A nanobody against a bacterial MPN domain-containing protein

The surface that the nanobody covered on its target, a bacterial MPN domain-containing protein, was built largely from loops, with contributions from neighbouring strands and helices. It offered a nonpolar patch of methionine, cysteine and valine, several exposed backbone groups, and a rim of polar and charged side chains.

Target sequence: MSKYRKYPLEILKVSESIHGIPMSSPEKVYEYMKTEALADREIFWVLHINNKNKIVKKEMTAMGTVNSCAVVPGIVLRSVVANGVPCIVTVHNHPSGDPAPSQEDRNLWRSLSEGCKLLGITLVDNIIIGTSSYYSETESRERR

Starting nanobody sequence: EVQLVESGGGLVQAGGSLRLSCVASGITVSDNTMAWYRQPPGNERDWVATIARDVLLYADSVKGRFTVSRDNAKNTLYLQMNSLEPEDTATYYCWDRDNDIWGQGTLVTVSS

Predicted structure:
Amino acid sequence: MSKYRKYPLEILKVSESIHGIPMSSPEKVYEYMKTEALADREIFWVLHINNKNKIVKKEMTAMGTVNSCAVVPGIVLRSVVANGVPCIVTVHNHPSGDPAPSQEDRNLWRSLSEGCKLLGITLVDNIIIGTSSYYSETESRERR
Amino acid sequence: EVQLVESGGGLVQAGGSLRLSCVASGITVSDNTMAWYRQPPGNERDWVATIARDVLLYADSVKGRFTVSRDNAKNTLYLQMNSLEPEDTATYYCWDRDNDIWGQGTLVTVSS
Repeated sequence: MSKYRKYPLEILKVSESIHGIPMSSPEKVYEYMKTEALADREIFWVLHINNKNKIVKKEMTAMGTVNSCAVVPGIVLRSVVANGVPCIVTVHNHPSGDPAPSQEDRNLWRSLSEGCKLLGITLVDNIIIGTSSYYSETESRERR
Repeated sequence: EVQLVESGGGLVQAGGSLRLSCVASGITVSDNTMAWYRQPPGNERDWVATIARDVLLYADSVKGRFTVSRDNAKNTLYLQMNSLEPEDTATYYCWDRDNDIWGQGTLVTVSS
């Protein structure tokens, strides 16, 4: 069998129609995503949010090695523009189970925020999921 | 110059209601992601609510009791606080996430 992709894009569209979860709090996002914290490597997801404030697509945009995940902001934002949603939330896990953000995480979030602003996409929140807890940039108590 | 000015704080009895206002200048409230934070006496600043485009987010402690909204004609962000509890006593701050600008805060005291 060929190593090429074997299924058409229509499969991805069917996946979108199943997930109309309300975007109402960082905790709701964590509950939706918490099983993904079990991954043995860092994975980066983008949740696409429609104009009725529902999560309509969960997209894995990067998968790294044990302790790193290289995210390409242009690839993330290209996909969001192509899907035509007004809002996104980003989610990634730390294989350690500790959701505390790194400086690299903060640098990435800054880059994505700048790109979203330029493209008219609202970046609602950036979330890190751990084994039994999460970090939400929205909920952060640090001075801004 | 961007400026946010909160008002509407005061003393209220438990179970009461209060509406906070945050009047903005130098920005357009509807274009930005805006939030309310609060700092209880002697404690850290806590997130309360965010309005990002049409997405409304609430901390669990205020969900169902507080409502964030805005009036674009008045360039004003609101926080409607119902069923107030003594634990809601804090200085409430308006925040413009896009410019990282804070208001000076307005004190809410909820008496039992």

Residues are numbered sequentially along each chain, not by an antibody scheme. Nothing was measured: all structures and effects on binding were computed.

In the starting design, the first lead, A52, V55 and L57 of the binder's CDR2 loop gathered around target V124. Binder Y58 paired its backbone with that of target S24, while R97 in CDR3 hydrogen-bonded to the backbone of target L123 and V124. From the framework, W47 rested against target P26, T138 and E139, and E44 and D46 formed salt bridges with target R141.

1. As a result of binder mutations D54->G and V55->R, much predicted affinity was lost, and the starting design was kept. The backbone of binder D54 had hydrogen-bonded to target N53, and V55 had nestled against target N53, C87 and V124. The candidate could not be placed reliably. A long, charged arginine plausibly suited that mostly nonpolar site poorly, although the glycine's effect was not separated.

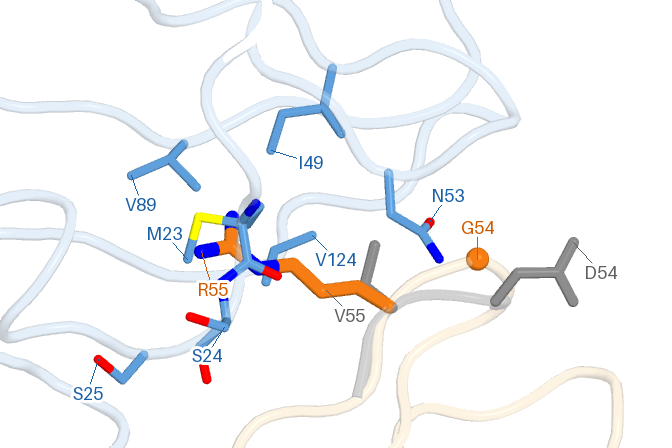
Binder V55->R and D54->G near target M23, I49, N53 and V124, with old side chains gray, new ones orange and target residues blue. These views use one predicted model apiece and draw its polar contacts as dashes; the description keeps to bonds found in a majority of the models.

2. Of the two, the current lead and the candidate with D54->G and L57->M, the better predicted binder was the candidate, which became the lead. G54 gave up the hydrogen bond to target N53. M57 kept leucine's contacts with target M23, S24 and V124 and added S25, while binder Y37 and W95 settled against target R141. The longer, flexible methionine may have followed the target loop more closely. Since glycine was acceptable here, arginine was the likelier cause of the previous loss.

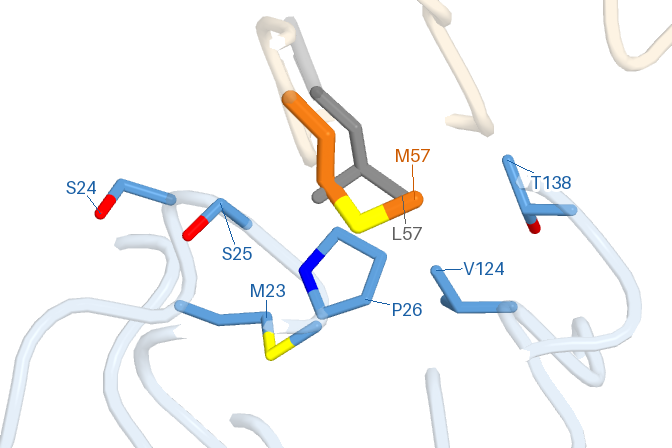
Binder L57->M beside target M23, S24, S25 and V124.

3. Per the model, R53->L with Y58->R probably impaired recognition severely, and neither was kept. Binder R53 had hydrogen-bonded to target T122 and the backbone of P86 and G120, and binder Y58 had paired with the backbone of target S24. No dependable bound arrangement emerged. Leucine could not have supplied those side-chain hydrogen bonds, but the new charge at position 58 may also have mattered.

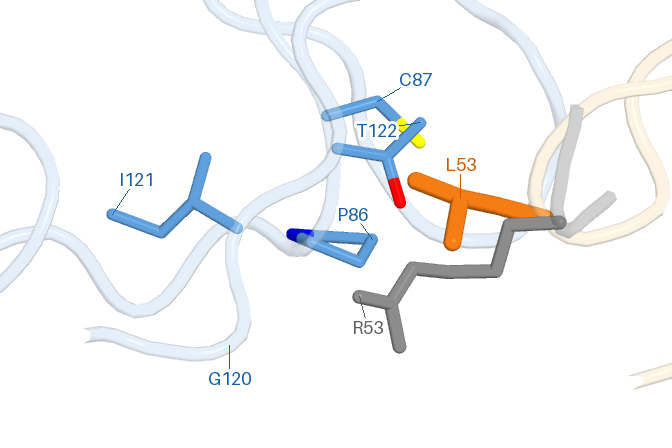
Binder R53->L near target P86, C87, G120 and T122.

4. With L56->K in CDR2 and W95->L in CDR3, predicted affinity was gained, and both mutations were carried forward. Lysine, like leucine before it, only grazed target M23, S24 and N53. L95 made less contact with target R141 than tryptophan had, and binder R97 came near that same positive charge. These contacts did not explain the gain.

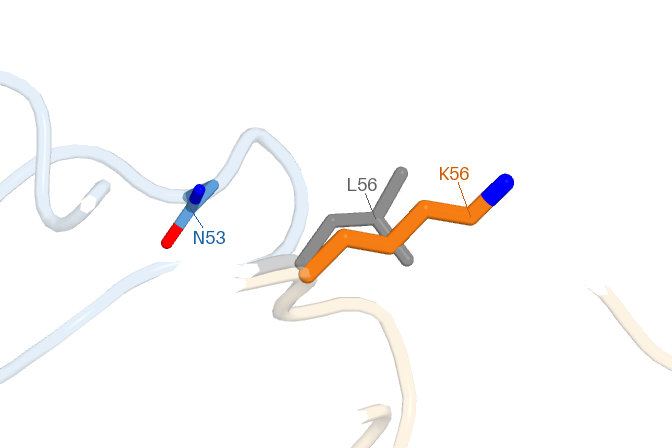
Binder L56->K shown with target N53.

5. Between the current lead and the candidate with R53->N and G54->V, the model preferred the candidate, which took over as lead. Binder N53 lost arginine's hydrogen bonds to the target backbone but still bonded to target T122 and touched C87. V54 lay against target N51 and N53, where glycine had made no lasting contact. Binder R45 also gained a hydrogen bond to the backbone of target E142, and binder A52 and M57 met target V124 and T138, respectively. The pair may have seated CDR2 more snugly.

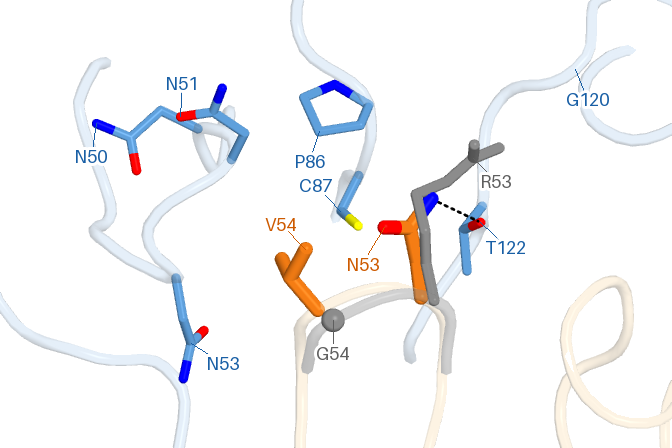
Binder R53->N and G54->V among target N51, N53, C87 and T122.

6. Per the model, V54->T with R97->E probably weakened recognition greatly, and the lead stood. V54 had touched target N51 and N53, and R97 had bonded to the backbone of target L123 and V124. Neither replacement held a steady contact, and the binder shifted position. Glutamate cannot donate hydrogen bonds to backbone carbonyls as arginine does, which suggested one cause of the loss.

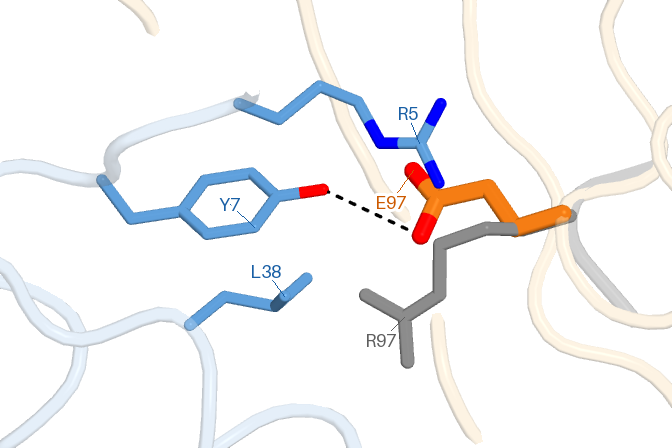
Binder R97->E with target R5, Y7 and L38, the earlier binder laid onto the candidate's pose.

7. As a result of V55->I and L95->I, predicted affinity fell, and the candidate was set aside. I55 met the same target residues as valine: M23, I49, N53, C87 and V124. Binder I95 and Y37 lost their packing against target R141, and binder R45 let go of target E142, although R45 and D46 formed polar contacts with target R141. Either crowding at position 55 or this rearrangement could have been responsible.

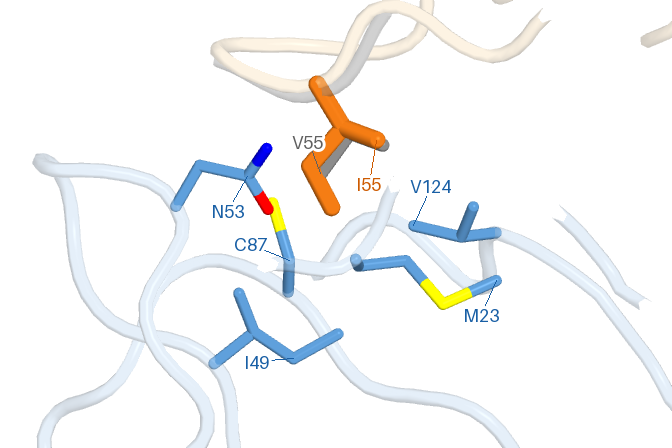
Binder V55->I among target M23, I49, N53, C87 and V124.

8. Of the current lead and the candidate with K56->L and M57->R, the lead was predicted to bind better and was retained. Position 56 had little contact in either. M57 had spanned target M23, S24, S25, V124 and T138, whereas R57 lay against target P26 and T138 and formed a salt bridge with E142. The binder shifted, and its Y37 lost a hydrogen bond to target T138. The new ion pair apparently did not repay what was displaced.

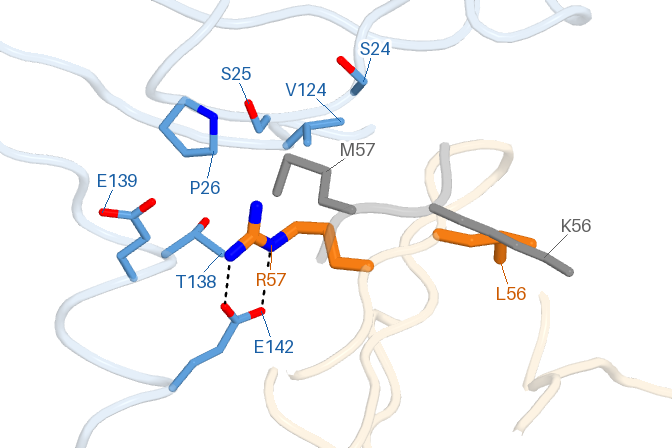
Binder M57->R and K56->L with target S24, P26, V124, T138 and E142.

9. Per the model, V54->Y with Y58->L probably left recognition intact, and the lead was unchanged. Y54 kept contact with target N51 and exchanged target N53 for P86. L58 preserved the backbone hydrogen bond with target S24, as might be expected of an interaction that uses no side-chain atoms.

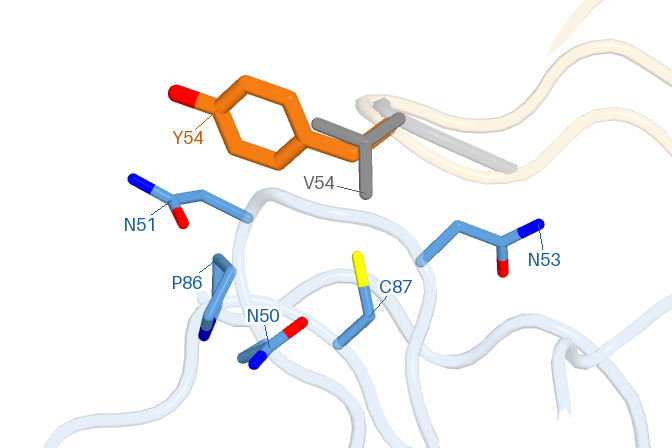
Binder V54->Y near target N51, N53 and P86.

10. Following V55->R and M57->T, predicted affinity dropped steeply, and both were discarded. The original side chains had together covered target M23 and V124 and their neighbours, and the model found no trustworthy placement for the candidate. Adding a charge at one position while shortening the other probably spoiled this nonpolar cover.

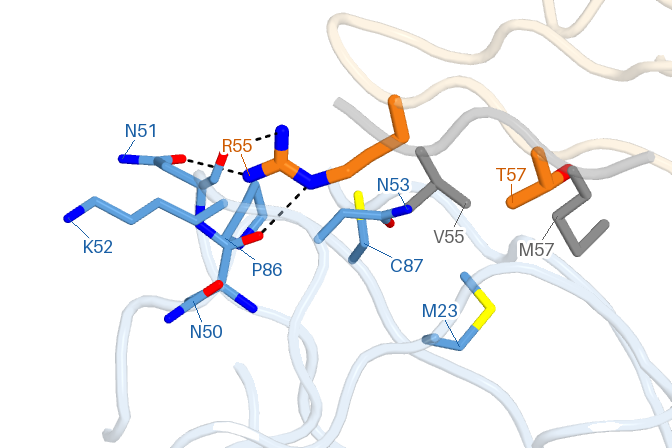
Binder V55->R and M57->T with target M23, N51, N53 and C87.

11. When the candidate with V55->H and D98->E was set against the current lead, the lead remained the better predicted binder by far. Of valine's target partners, H55 kept only C87. Binder E98 merely brushed target K117, to which the backbone of D98 had hydrogen-bonded, and binder A52 left target V124. The larger, polar histidine ring seemed a poor match for valine's site, though it was not tested alone.

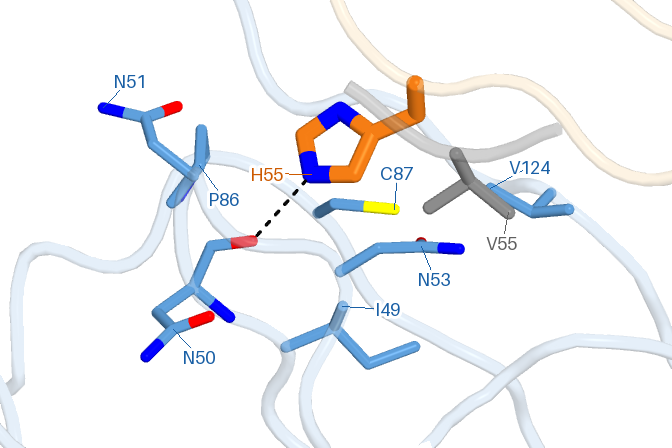
Binder V55->H near target I49, N53, C87 and V124.

12. Per the model, N53->S with V55->I probably did great harm to recognition, so the lead was kept. Binder N53 had bonded to target T122, and V55 had occupied the adjacent patch around target C87. The candidate's position was too uncertain to assign contacts. Serine may have been too short to hold that bond, and isoleucine too bulky for the patch.

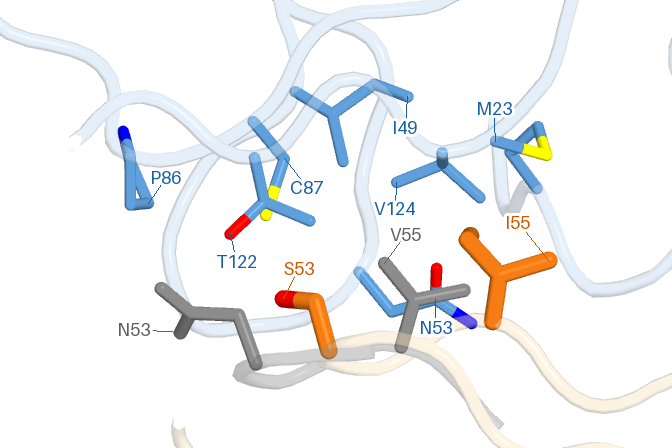
Binder V55->I and N53->S with target I49, C87, T122 and V124.

13. As a result of V54->D and M57->T, a great deal of predicted affinity was lost, and neither was adopted. D54 did not maintain valine's contacts with target N51 and N53. T57 still touched target M23 and S24 but no longer reached S25, V124 or T138. Binder A52 and V55 also parted from target V124 and M23, respectively, suggesting that the more polar pair loosened the whole loop.

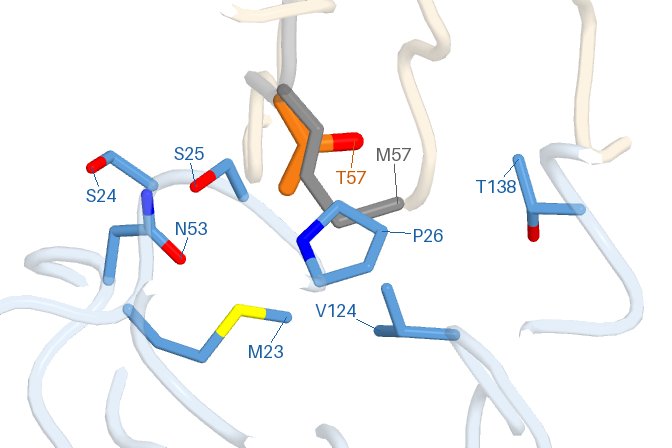
Binder M57->T beside target M23, S24, S25, V124 and T138.

14. Of the current lead and the candidate with K56->I and D98->L, neither was predicted to bind better, so the lead stayed. Position 56 remained at the fringe of the interface. L98 leaned on target K117 in place of the earlier backbone hydrogen bond, and binder R97 gained a salt bridge with target E137 while losing its bond to L123. The exchanges appeared to balance.

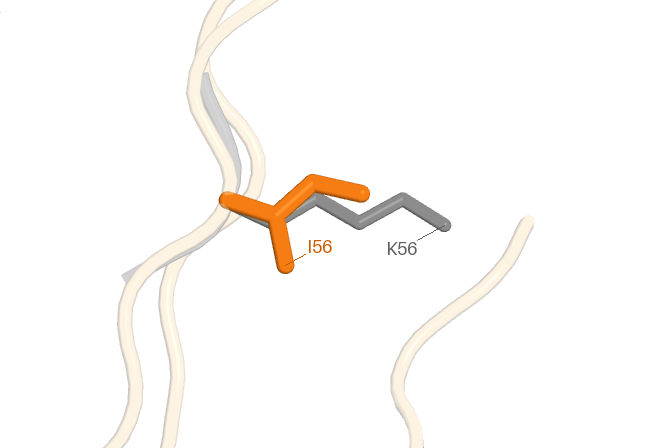
Binder K56->I, with no target residue near enough to be drawn.

15. Per the model, Y58->G with L95->Y probably made little difference to recognition, and the lead was not replaced. Even glycine maintained the backbone pairing with target S24. Y95 lacked leucine's contact with target R141, and binder R45 lost its bond to target E142, which suggested that neither interaction was essential.

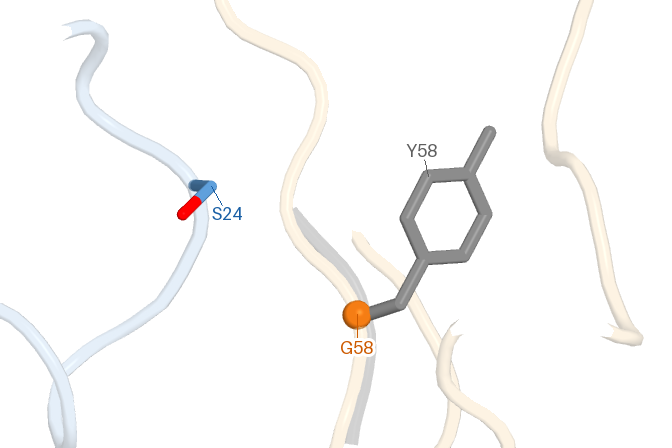
Binder Y58->G opposite target S24.

16. With A52->Y and V55->I, predicted affinity fell sharply, and the candidate was dropped. Binder A52 and V55 had both rested on target V124, and no convincing complex was obtained with their replacements. Enlarging both probably overfilled a close-fitting region, although the tyrosine's own share was unknown.

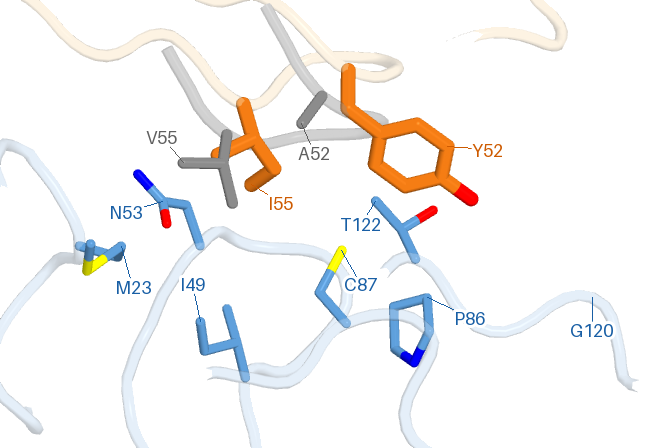
Binder V55->I and A52->Y near target M23, I49, C87 and T122.

17. Between the current lead and the candidate with V55->T and D100->R, the predictions strongly favored the lead, which was kept. T55 gained a hydrogen bond to target N53 but lost target I49 and C87. In CDR3, D100 had formed a salt bridge with target R141, whereas R100 lay near the like charges of target R110 and R143. Reduced nonpolar contact and electrostatic repulsion could both have contributed.

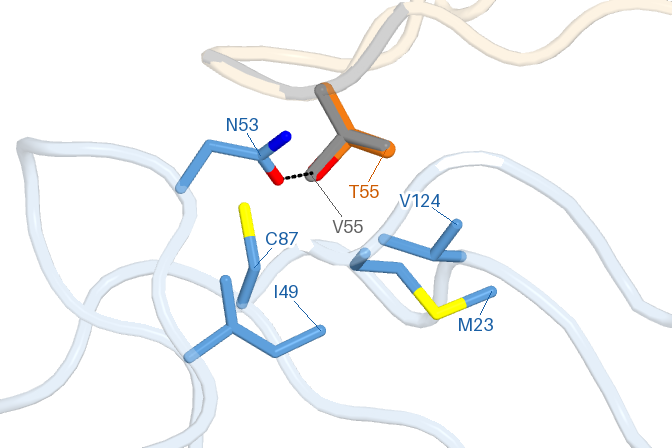
Binder V55->T among target M23, I49, N53, C87 and V124.

18. Per the model, N53->G with V54->G probably impaired recognition greatly, and the lead held. G53 scarcely reached target T122, losing asparagine's hydrogen bond there and its contact with target C87. G54 made a backbone hydrogen bond to target N53 in place of valine's packing. Adjacent glycines removed contact surface and may have made the loop more costly to order.

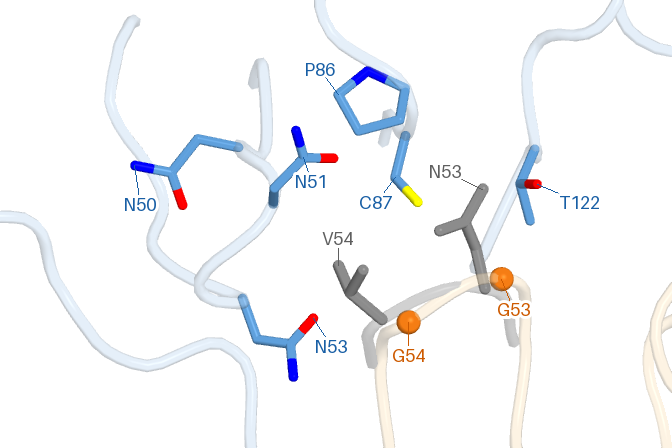
Binder V54->G and N53->G with target N51, N53, C87 and T122.

The best design overall was candidate 5, which was predicted to bind far better than the starting nanobody and whose interface was modelled with confidence. Its net mutations were R53->N, D54->V, L56->K, L57->M and W95->L.

Final nanobody sequence: EVQLVESGGGLVQAGGSLRLSCVASGITVSDNTMAWYRQPPGNERDWVATIANVVKMYADSVKGRFTVSRDNAKNTLYLQMNSLEPEDTATYYCLDRDNDIWGQGTLVTVSS

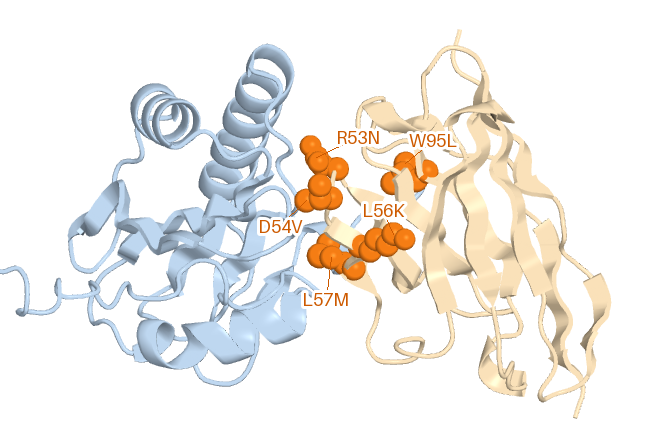
The final complex, with the target pale blue, the binder pale orange and the side chains that differ from the start as orange spheres.

Because mutations came in pairs, the preferences of single positions remain inferences. The predictions favored a compact, uncharged CDR2 surface over target M23, I49, C87 and V124. At its centre was binder V55, and every candidate that replaced it, even with isoleucine or threonine, fared worse. Around it they favored a small alanine at 52, an asparagine at 53 bonding to target T122, a packing side chain such as valine or tyrosine at 54, and a long, nonpolar methionine at 57.

Beyond that loop, the favored binder kept Y37 and W47 against the region of target T138, R97 donating hydrogen bonds to the backbone of target L123 and V124, and an acidic D100 facing target R141. Binder positions 56, 58, 95 and 98 each accepted some variation, with 58 contributing through its backbone. The predictions argued against added bulk at 52 or 55, polar or charged residues at 55 or 57, threonine or aspartate at 54, paired glycines at 53 and 54, and charge reversal at 97 or 100.